# Edits to a minibinder against an Archangiaceae response regulator

The target is a two-component system response regulator from Archangiaceae.

Target sequence: MVVEDNDEDFDMLQLAFRGASIPNPLFRCADGEETLEFLGHQGRYQEEEQAPRPGLVLLDLNLPGMDGRQVLERLKADASLRSIPVIVFSTSDNPRDVQSCYQLGVSAYLLKPVDLDRFERMVRLLKEFWLDFVVLPALPVAPLRERRWQ

Starting binder sequence: MPDMTKEEAKWFFKEYAESAEKQGINNPFFAKLFKEALKRLGDGISDEEFYAILRKVRRDIREYYASQ

This is the structural model for those sequences.
Amino acid sequence: MVVEDNDEDFDMLQLAFRGASIPNPLFRCADGEETLEFLGHQGRYQEEEQAPRPGLVLLDLNLPGMDGRQVLERLKADASLRSIPVIVFSTSDNPRDVQSCYQLGVSAYLLKPVDLDRFERMVRLLKEFWLDFVVLPALPVAPLRERRWQ
Amino acid sequence: MPDMTKEEAKWFFKEYAESAEKQGINNPFFAKLFKEALKRLGDGISDEEFYAILRKVRRDIREYYASQ
Repeated sequence: MVVEDNDEDFDMLQLAFRGASIPNPLFRCADGEETLEFLGHQGRYQEEEQAPRPGLVLLDLNLPGMDGRQVLERLKADASLRSIPVIVFSTSDNPRDVQSCYQLGVSAYLLKPVDLDRFERMVRLLKEFWLDFVVLPALPVAPLRERRWQ
Repeated sequence: MPDMTKEEAKWFFKEYAESAEKQGINNPFFAKLFKEALKRLGDGISDEEFYAILRKVRRDIREYYASQ
């Protein structure tokens, strides 16, 4: 799942997934409220089939309305959601922002803008490692299925 | 086992750890873990040894999340 309100940044992420030959479906939420509805199966996402539990979340901190850090705090405070690996994707290299995200247990912090080739490779290997290999056993994640919903 | 080669694993662990060291980003627990794994991945290791290293890294990551 990707949380990104900027269409150009989302298009770049889609290109990176395509360039890395990642077959997994890519779900998008454009703001923090939509994200929490998706993960909690509420509002527009009441059916689990519409919002399958992601194995990995790429989160932009710069969101309209609810700040991405607030989204991260809400995810990590919920015992049913806190085990989902989160990768932050941000323009900020501010040490305070980075430290706060890692204290909340993010798996990685990626800076924008990035070299597209490095980004494609990093995204593929993060998916291979966290989504396909690590697989947290306490969750009904579908990493063993031929197709995955993330 | 993940669909990644020994060279890809070396690159991934190195990039992750260096970003933590040079840019102050990335989780320092995982950065240290990957730096130690990188030391063991060099010098023509066997496939069995490679997979053992990856399984240990996986176990340590799972334990990290369980402690959260």

All structures and effects on binding described here are computed predictions, not measurements.

## Leu54Val

Q: If Leu54Val is made in helix 3 of the starting binder, the first template, is the result a stronger or weaker binder?

A: Weaker, by prediction. Neither design settles into a reliable position on the target, so contacts cannot explain the difference. Valine generally suits helices less well than leucine, which may contribute. The template keeps Leu54.

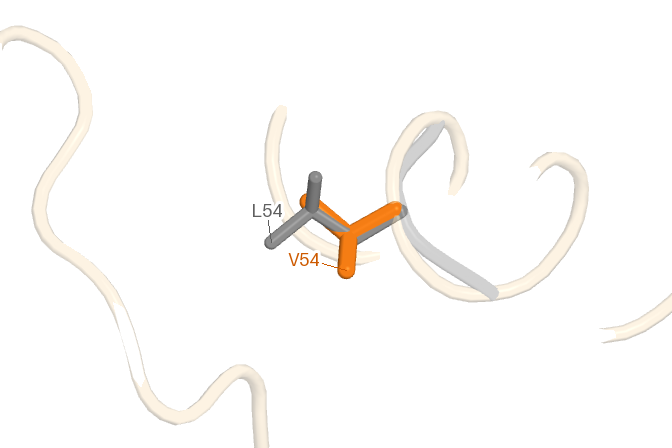
Leu54Val, with the old binder laid onto the new pose, the old side chain gray and the new one orange; target residues, blue in other close-ups, are too distant to draw. Each close-up shows one of several predicted models, with close polar atoms joined by dashes; the text counts only contacts that most of the models share.

## Phe34Tyr

Q: Would Phe34Tyr, in helix 2, be a gain or a loss for binding?

A: A large predicted gain. The binder now takes up a definite position, with Tyr34 against the target's Ser107 and Ala108 and hydrogen-bonded to the Ser107 backbone. The edit adds only a hydroxyl, which probably anchors the ring by pairing with that backbone. This variant becomes the template.

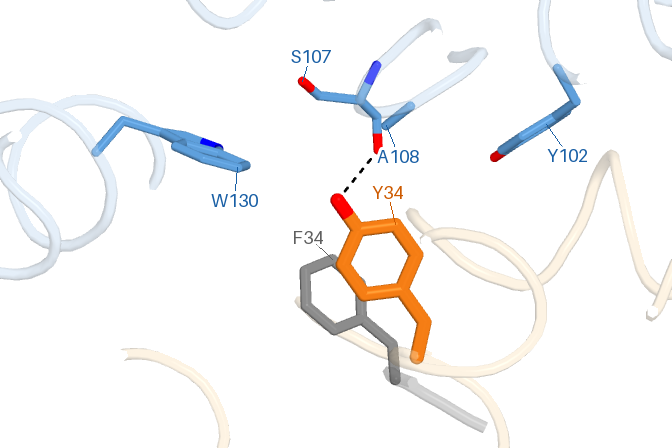
Phe34Tyr, with the old binder laid onto the new pose, beside target Tyr102, Ser107, Ala108 and Trp130.

## Leu54Trp

Q: What is the expected binding outcome of Leu54Trp relative to the template?

A: Likely impaired. Leu54 rests on the target's Phe133, and tryptophan reaches Phe129 as well, while binder Arg62 gains a hydrogen bond to the target's Val135 backbone. However, binder Ser19, Ala20 and Gln23 lose contacts with target Tyr109, Tyr102 and Asp93, respectively. The bulky ring may shift the binder at the expense of helix 1. Leu54 stays.

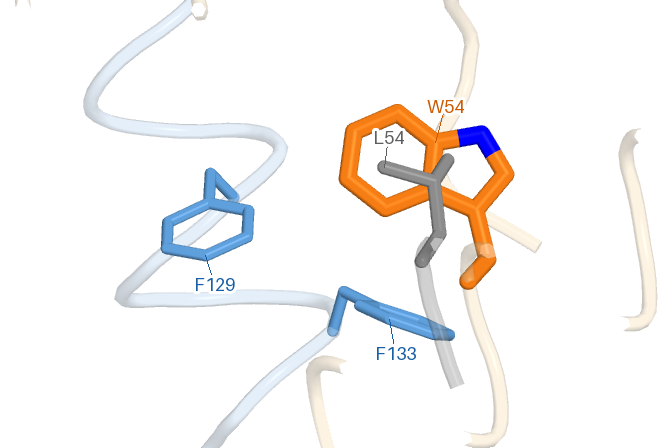
Leu54Trp beside target Phe129 and Phe133.

## Ile25Val

Q: What is the net effect on binding when the template takes the loop edit Ile25Val?

A: No net effect is predicted. Ile25 touches the target's Val98 and Gln99; valine keeps both and adds Tyr102. Either branched, nonpolar side chain seems adequate, and the added contact brings no clear benefit. The template keeps Ile25.

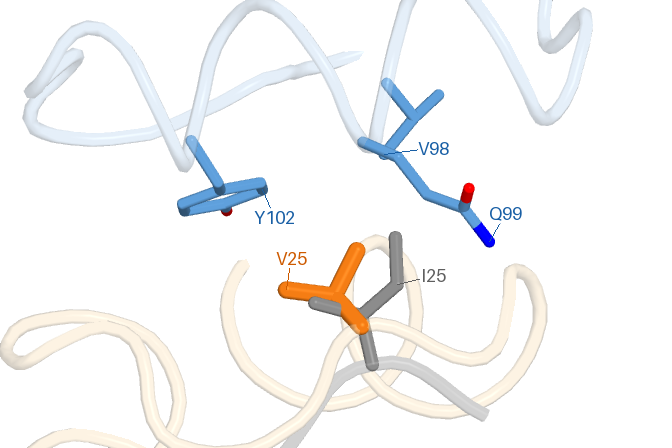
Ile25Val with target Val98, Gln99 and Tyr102.

## Trp11Gln

Q: Does Trp11Gln, in helix 1, weaken binding?

A: Yes, the prediction is far weaker binding. Trp11 lies across the target's Arg118, Arg121, Met122 and Leu125, whereas the glutamine variant has no dependable placement. A broad ring can cover nonpolar side chains and the carbon stems of arginines, which the smaller, polar glutamine probably cannot. Trp11 stays.

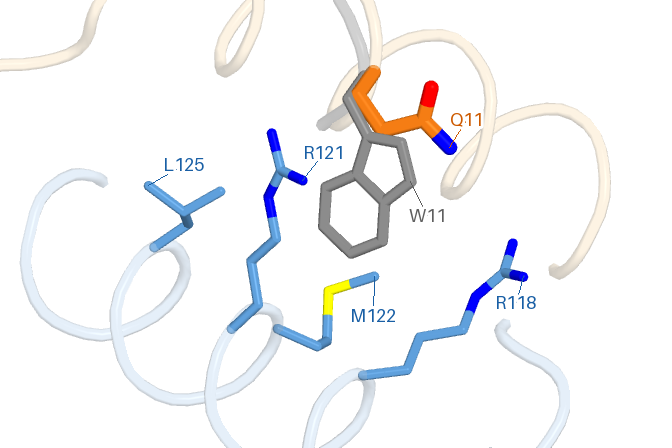
Trp11Gln laid onto the template's pose, with target Arg118, Arg121, Met122 and Leu125.

## Arg62Lys

Q: With Arg62Lys in helix 3, would you call the binder stronger or weaker?

A: Neither; predicted binding is comparable. Lysine makes a hydrogen bond to the target's Val134 backbone just as arginine does, as befits another long side chain with a donor at its tip. Binder Ser19 stops resting on target Tyr109, at no evident cost. The template is unchanged.

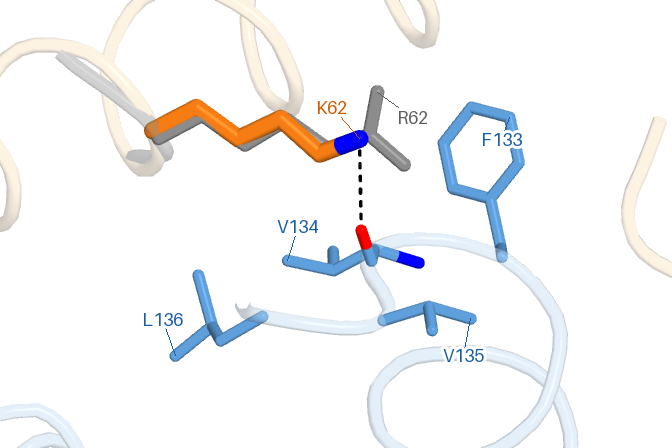
Arg62Lys near target Phe133, Val134, Val135 and Leu136.

## Ile61Lys

Q: Is Ile61Lys, in helix 3, a gain or a loss for binding?

A: A large computed loss. Ile61 nestles against the target's Phe129, Trp130 and Val134, and with lysine the binder no longer docks in a defined way. Burying a charge in this hydrophobic patch would probably strip it of water without supplying a partner. Ile61 stays.

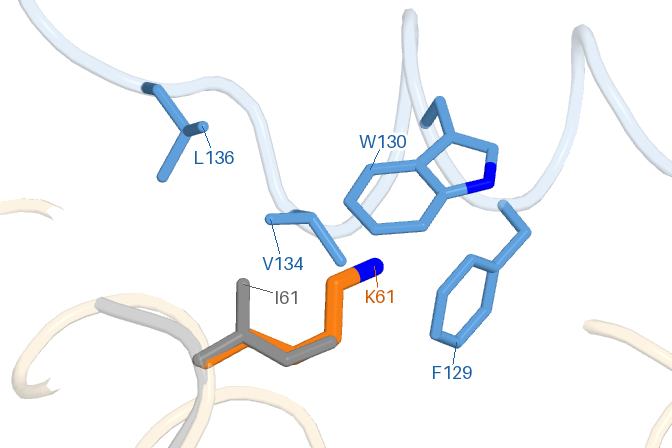
Ile61Lys overlaid on the template's pose, with target Phe129, Trp130, Val134 and Leu136.

## Tyr65Arg

Q: How is Tyr65Arg, late in helix 3, expected to bind relative to the template?

A: Likely much impaired. Tyr65 fits against the target's Arg82, Ser83 and Leu136 and hydrogen-bonds to Ser107. The arginine variant cannot be placed reliably. Losing the rigid, hydroxyl-tipped ring is a plausible cause, and a positive charge near target Arg82 may add to the cost. Tyr65 stays.

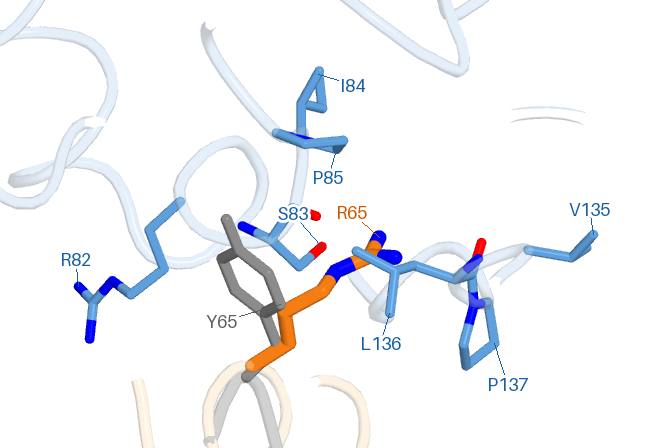
Tyr65Arg laid onto the template's pose, near target Arg82, Ser83, Pro85 and Leu136.

## Ile61Gln

Q: What is the net effect of altering the template to give the Ile61Gln variant?

A: A large net loss in predicted binding. Isoleucine's fit against target Phe129, Trp130 and Val134 again gives way to an uncertain arrangement. Since neutral glutamine fares poorly just as lysine does, the trouble seems to be polarity in a greasy patch, with or without charge. The edit is dropped.

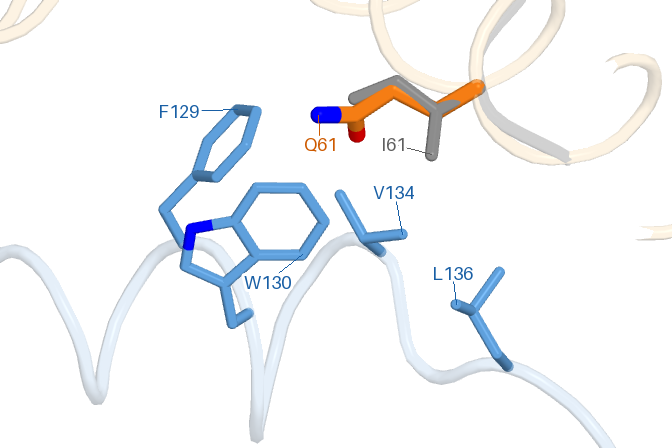
Ile61Gln overlaid on the template's pose, with target Phe129, Trp130, Val134 and Leu136.

## Phe30Lys

Q: Does Phe30Lys, in helix 2, weaken binding?

A: Yes, sharply, according to the prediction. Phe30 sits among the target's Tyr102, Ser107 and Trp130, and the lysine variant finds no settled position. A flexible, charged chain is probably a poor substitute for a ring between two aromatic neighbours. Phe30 stays.

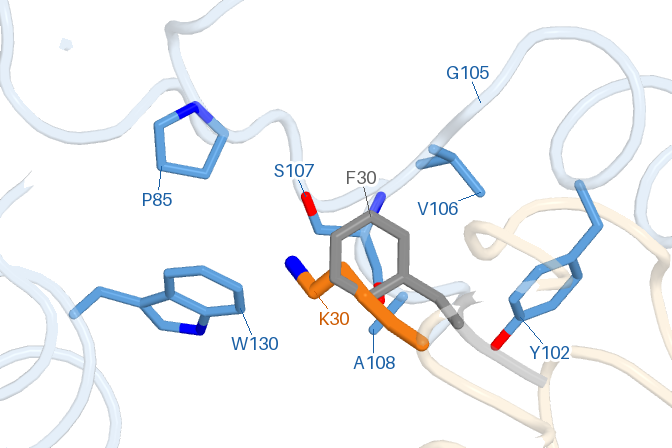
Phe30Lys laid onto the template's pose, near target Tyr102, Ser107, Ala108 and Trp130.

## Phe30Val

Q: If Phe30Val is made instead, is the binder stronger or weaker?

A: Far weaker, as modelled. Without the ring that meets target Tyr102, Ser107 and Trp130, the docking is again uncertain. Valine is nonpolar but short, which suggests that this site needs reach or a flat aromatic face as well as hydrophobicity. The template keeps Phe30.

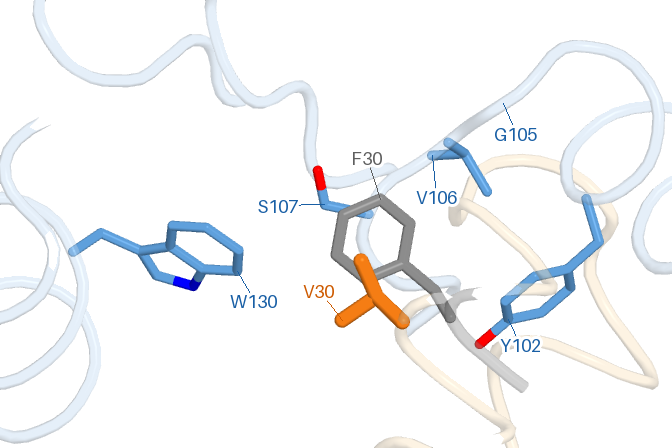
Phe30Val overlaid on the template's pose, with target Tyr102, Gly105, Val106, Ser107 and Trp130.

## Pro28Trp

Q: Would Pro28Trp, in the loop before helix 2, be a gain or a loss?

A: A large loss in expected binding. Pro28 leans on the target's Tyr102, while the tryptophan variant has no clear bound arrangement. Proline both stiffens a loop and lies neatly against aromatic rings, so tryptophan may loosen the turn, crowd the tyrosine, or both. Pro28 stays.

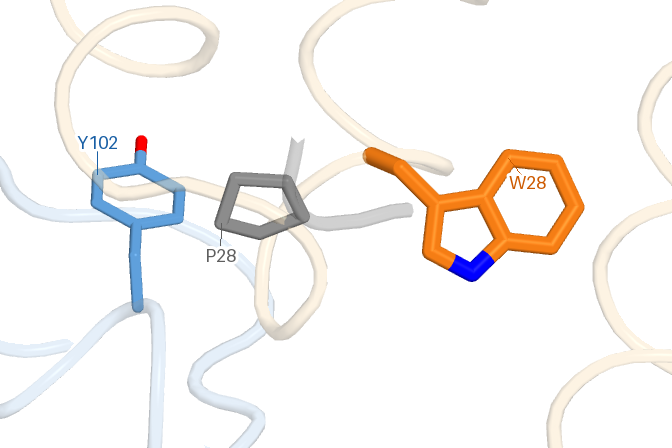
Pro28Trp laid onto the template's pose beside target Tyr102.

## Phe30Asp

Q: What binding outcome is expected for Phe30Asp relative to the template?

A: Likely severely impaired. Phenylalanine's contacts with target Tyr102, Ser107 and Trp130 have no dependable counterpart in this variant. Aspartate is both short and charged, combining the apparent drawbacks of valine and lysine. The template is unchanged.

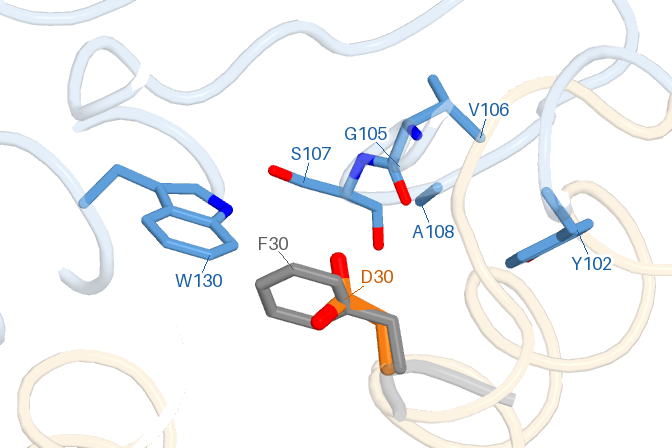
Phe30Asp overlaid on the template's pose, near target Tyr102, Ser107, Ala108 and Trp130.

## Pro2Trp

Q: What is the net effect of Pro2Trp, in the binder's N-terminal loop?

A: A net loss in predicted binding. Pro2 touches the target's Glu128 and Phe133; tryptophan trades Glu128 for Phe129. Binder Asp3 comes away from target Glu128 and loses its backbone hydrogen bonds to both Glu128 and Arg124. That disturbance apparently outweighs a new hydrogen bond from the binder's Gln68 backbone to target Arg82. Pro2 stays.

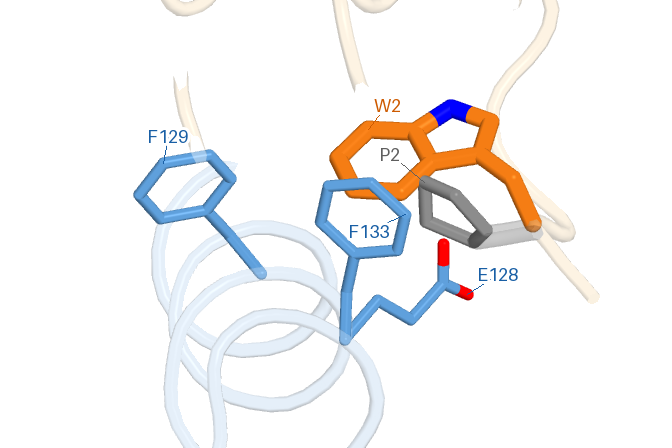
Pro2Trp with target Glu128, Phe129 and Phe133.

## Tyr65Phe

Q: Does Tyr65Phe weaken binding?

A: Yes, computed binding falls greatly. Phenylalanine retains the ring that meets target Arg82, Ser83 and Leu136, yet the binder's position becomes doubtful. Only the hydroxyl is missing, which points to its hydrogen bond with target Ser107 as an important anchor. The template keeps Tyr65.

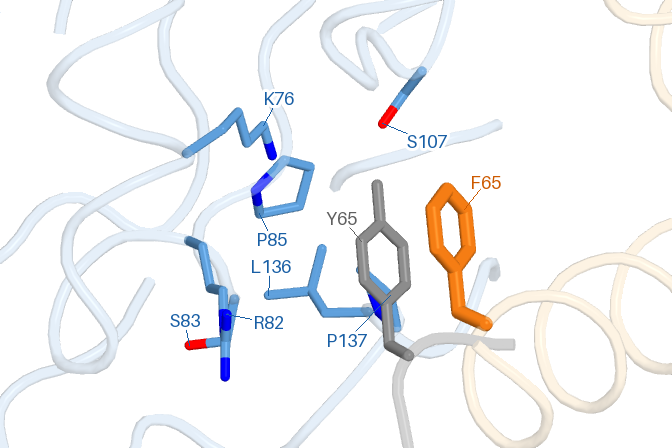
Tyr65Phe near target Arg82, Ser83, Ser107 and Leu136.

## Tyr16Leu

Q: If Tyr16Leu is made in helix 1, would you call the result stronger or weaker?

A: Stronger, by prediction. Tyr16 touches the target's Ala108, Leu110, Leu126 and Trp130 and hydrogen-bonds to Trp130. Leucine keeps only Ala108 and Leu110, along with the backbone hydrogen bond to target Tyr102. Losing contacts does not itself explain a gain; perhaps a smaller, wholly nonpolar side chain fits this hydrophobic space with less strain. This variant becomes the template, carrying Phe34Tyr + Tyr16Leu.

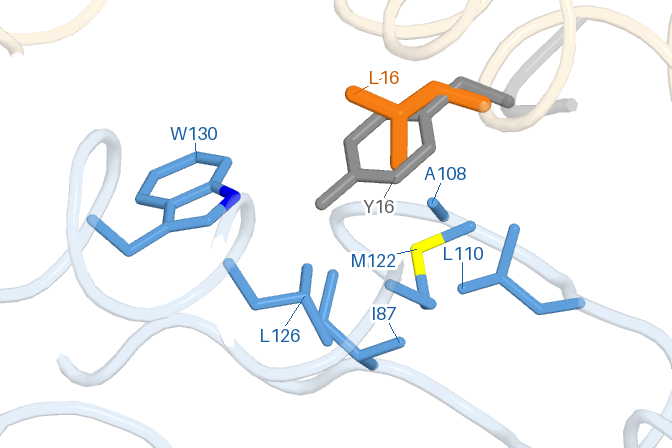
Tyr16Leu among target Ile87, Ala108, Leu110, Met122, Leu126 and Trp130.

## Pro2Phe

Q: Would Pro2Phe be a gain or a loss for binding?

A: Neither one, as modelled. Phenylalanine keeps proline's contacts with target Glu128 and Phe133, although binder Met1 leaves Phe133 and binder Asp3 loses its hold on Glu128. The Asp3 backbone bond to target Arg124 survives, which may be why this ring is tolerated better than tryptophan. Pro2 stays.

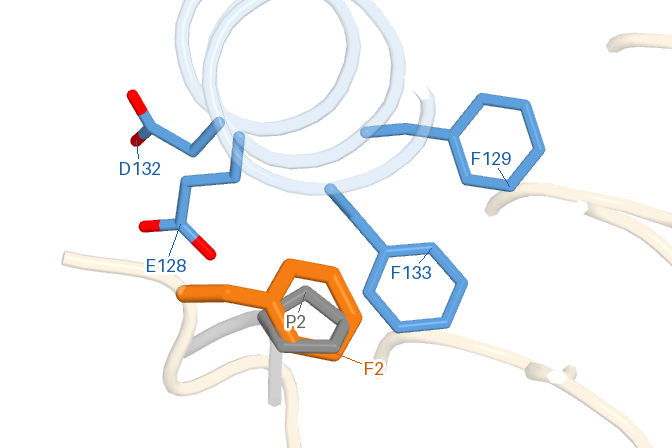
Pro2Phe with target Glu128, Phe129, Asp132 and Phe133.

## Arg62Val

Q: How is Arg62Val expected to bind relative to the template?

A: Likely comparably. Valine gives up arginine's hydrogen bond to the target's Val134 backbone and only grazes Leu136. Taken with the lysine variant, this suggests a tolerant position where neither the bond nor the charge matters much. The template keeps Arg62.

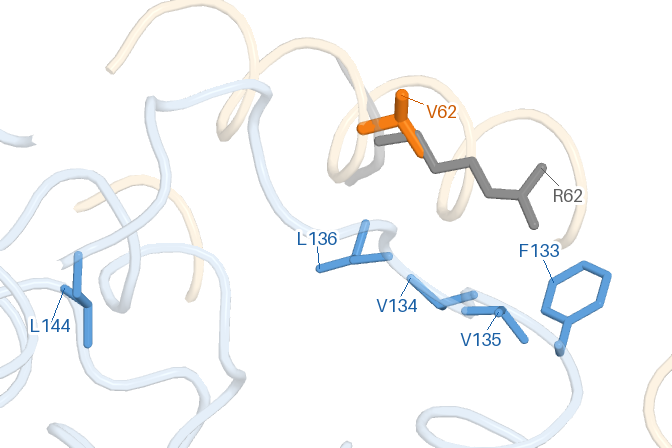
Arg62Val near target Phe133, Val134, Val135, Leu136 and Leu144.

## Phe13Val

Q: What is the net effect when helix 1 of the template takes Phe13Val?

A: A large net loss in predicted binding. Phe13 meets the target's Phe129, whereas valine makes no consistent contact with the target. Binder Ser19 also stops resting on target Tyr109, and binder Gln23 loses its hydrogen bond to the target's Asp93 backbone. The ring may therefore help seat the whole helix. Phe13 stays.

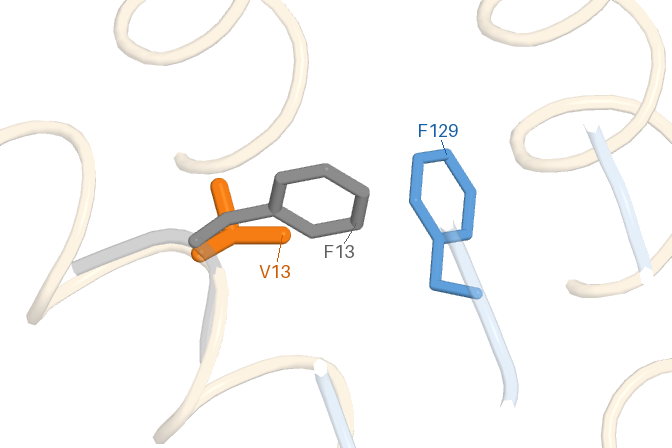
Phe13Val beside target Phe129.

## Phe34Tyr + Tyr16Leu

The best design overall carries Phe34Tyr + Tyr16Leu. It is predicted to bind far better than the starting binder, through a well-defined interface.

Final binder sequence: MPDMTKEEAKWFFKELAESAEKQGINNPFFAKLYKEALKRLGDGISDEEFYAILRKVRRDIREYYASQ

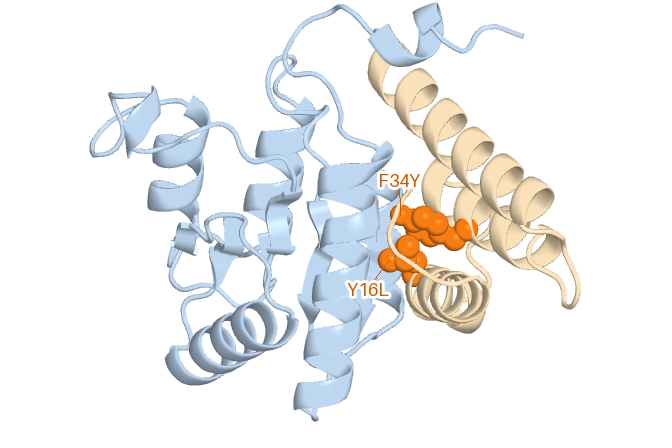
The whole final complex, with the target pale blue, the binder pale orange and the side chains changed by Phe34Tyr + Tyr16Leu as orange spheres.

## What this target wants from a binder

The predictions favor a hydrophobic face with well-matched shapes. On the binder, that means a broad ring at Trp11 over target Met122 and Leu125, an aromatic Phe13 reaching target Phe129, another ring at Phe30 by target Tyr102 and Trp130, and a nonpolar Ile61 against target Phe129, Trp130 and Val134. Binder Pro28 is preferred to tryptophan, and leucine does better than the aromatic alternatives at binder positions 16 and 54.

They also favor tyrosine at binder positions 34 and 65, both hydrogen-bonded to target Ser107. Phenylalanine at either position is predicted to bind far worse. Other hydrogen bonds, such as that of binder Arg62, appear dispensable, and the binder tolerates valine at 25 and phenylalanine at 2.

The predictions argue against charged or polar side chains at binder positions 11, 30 and 61, against shortening 13, 30 or 54 to valine, and against tryptophan at 2, 28 or 54. Extra bulk can win a local contact while loosening others, so the favored side chain is the one that leaves the rest of the interface seated.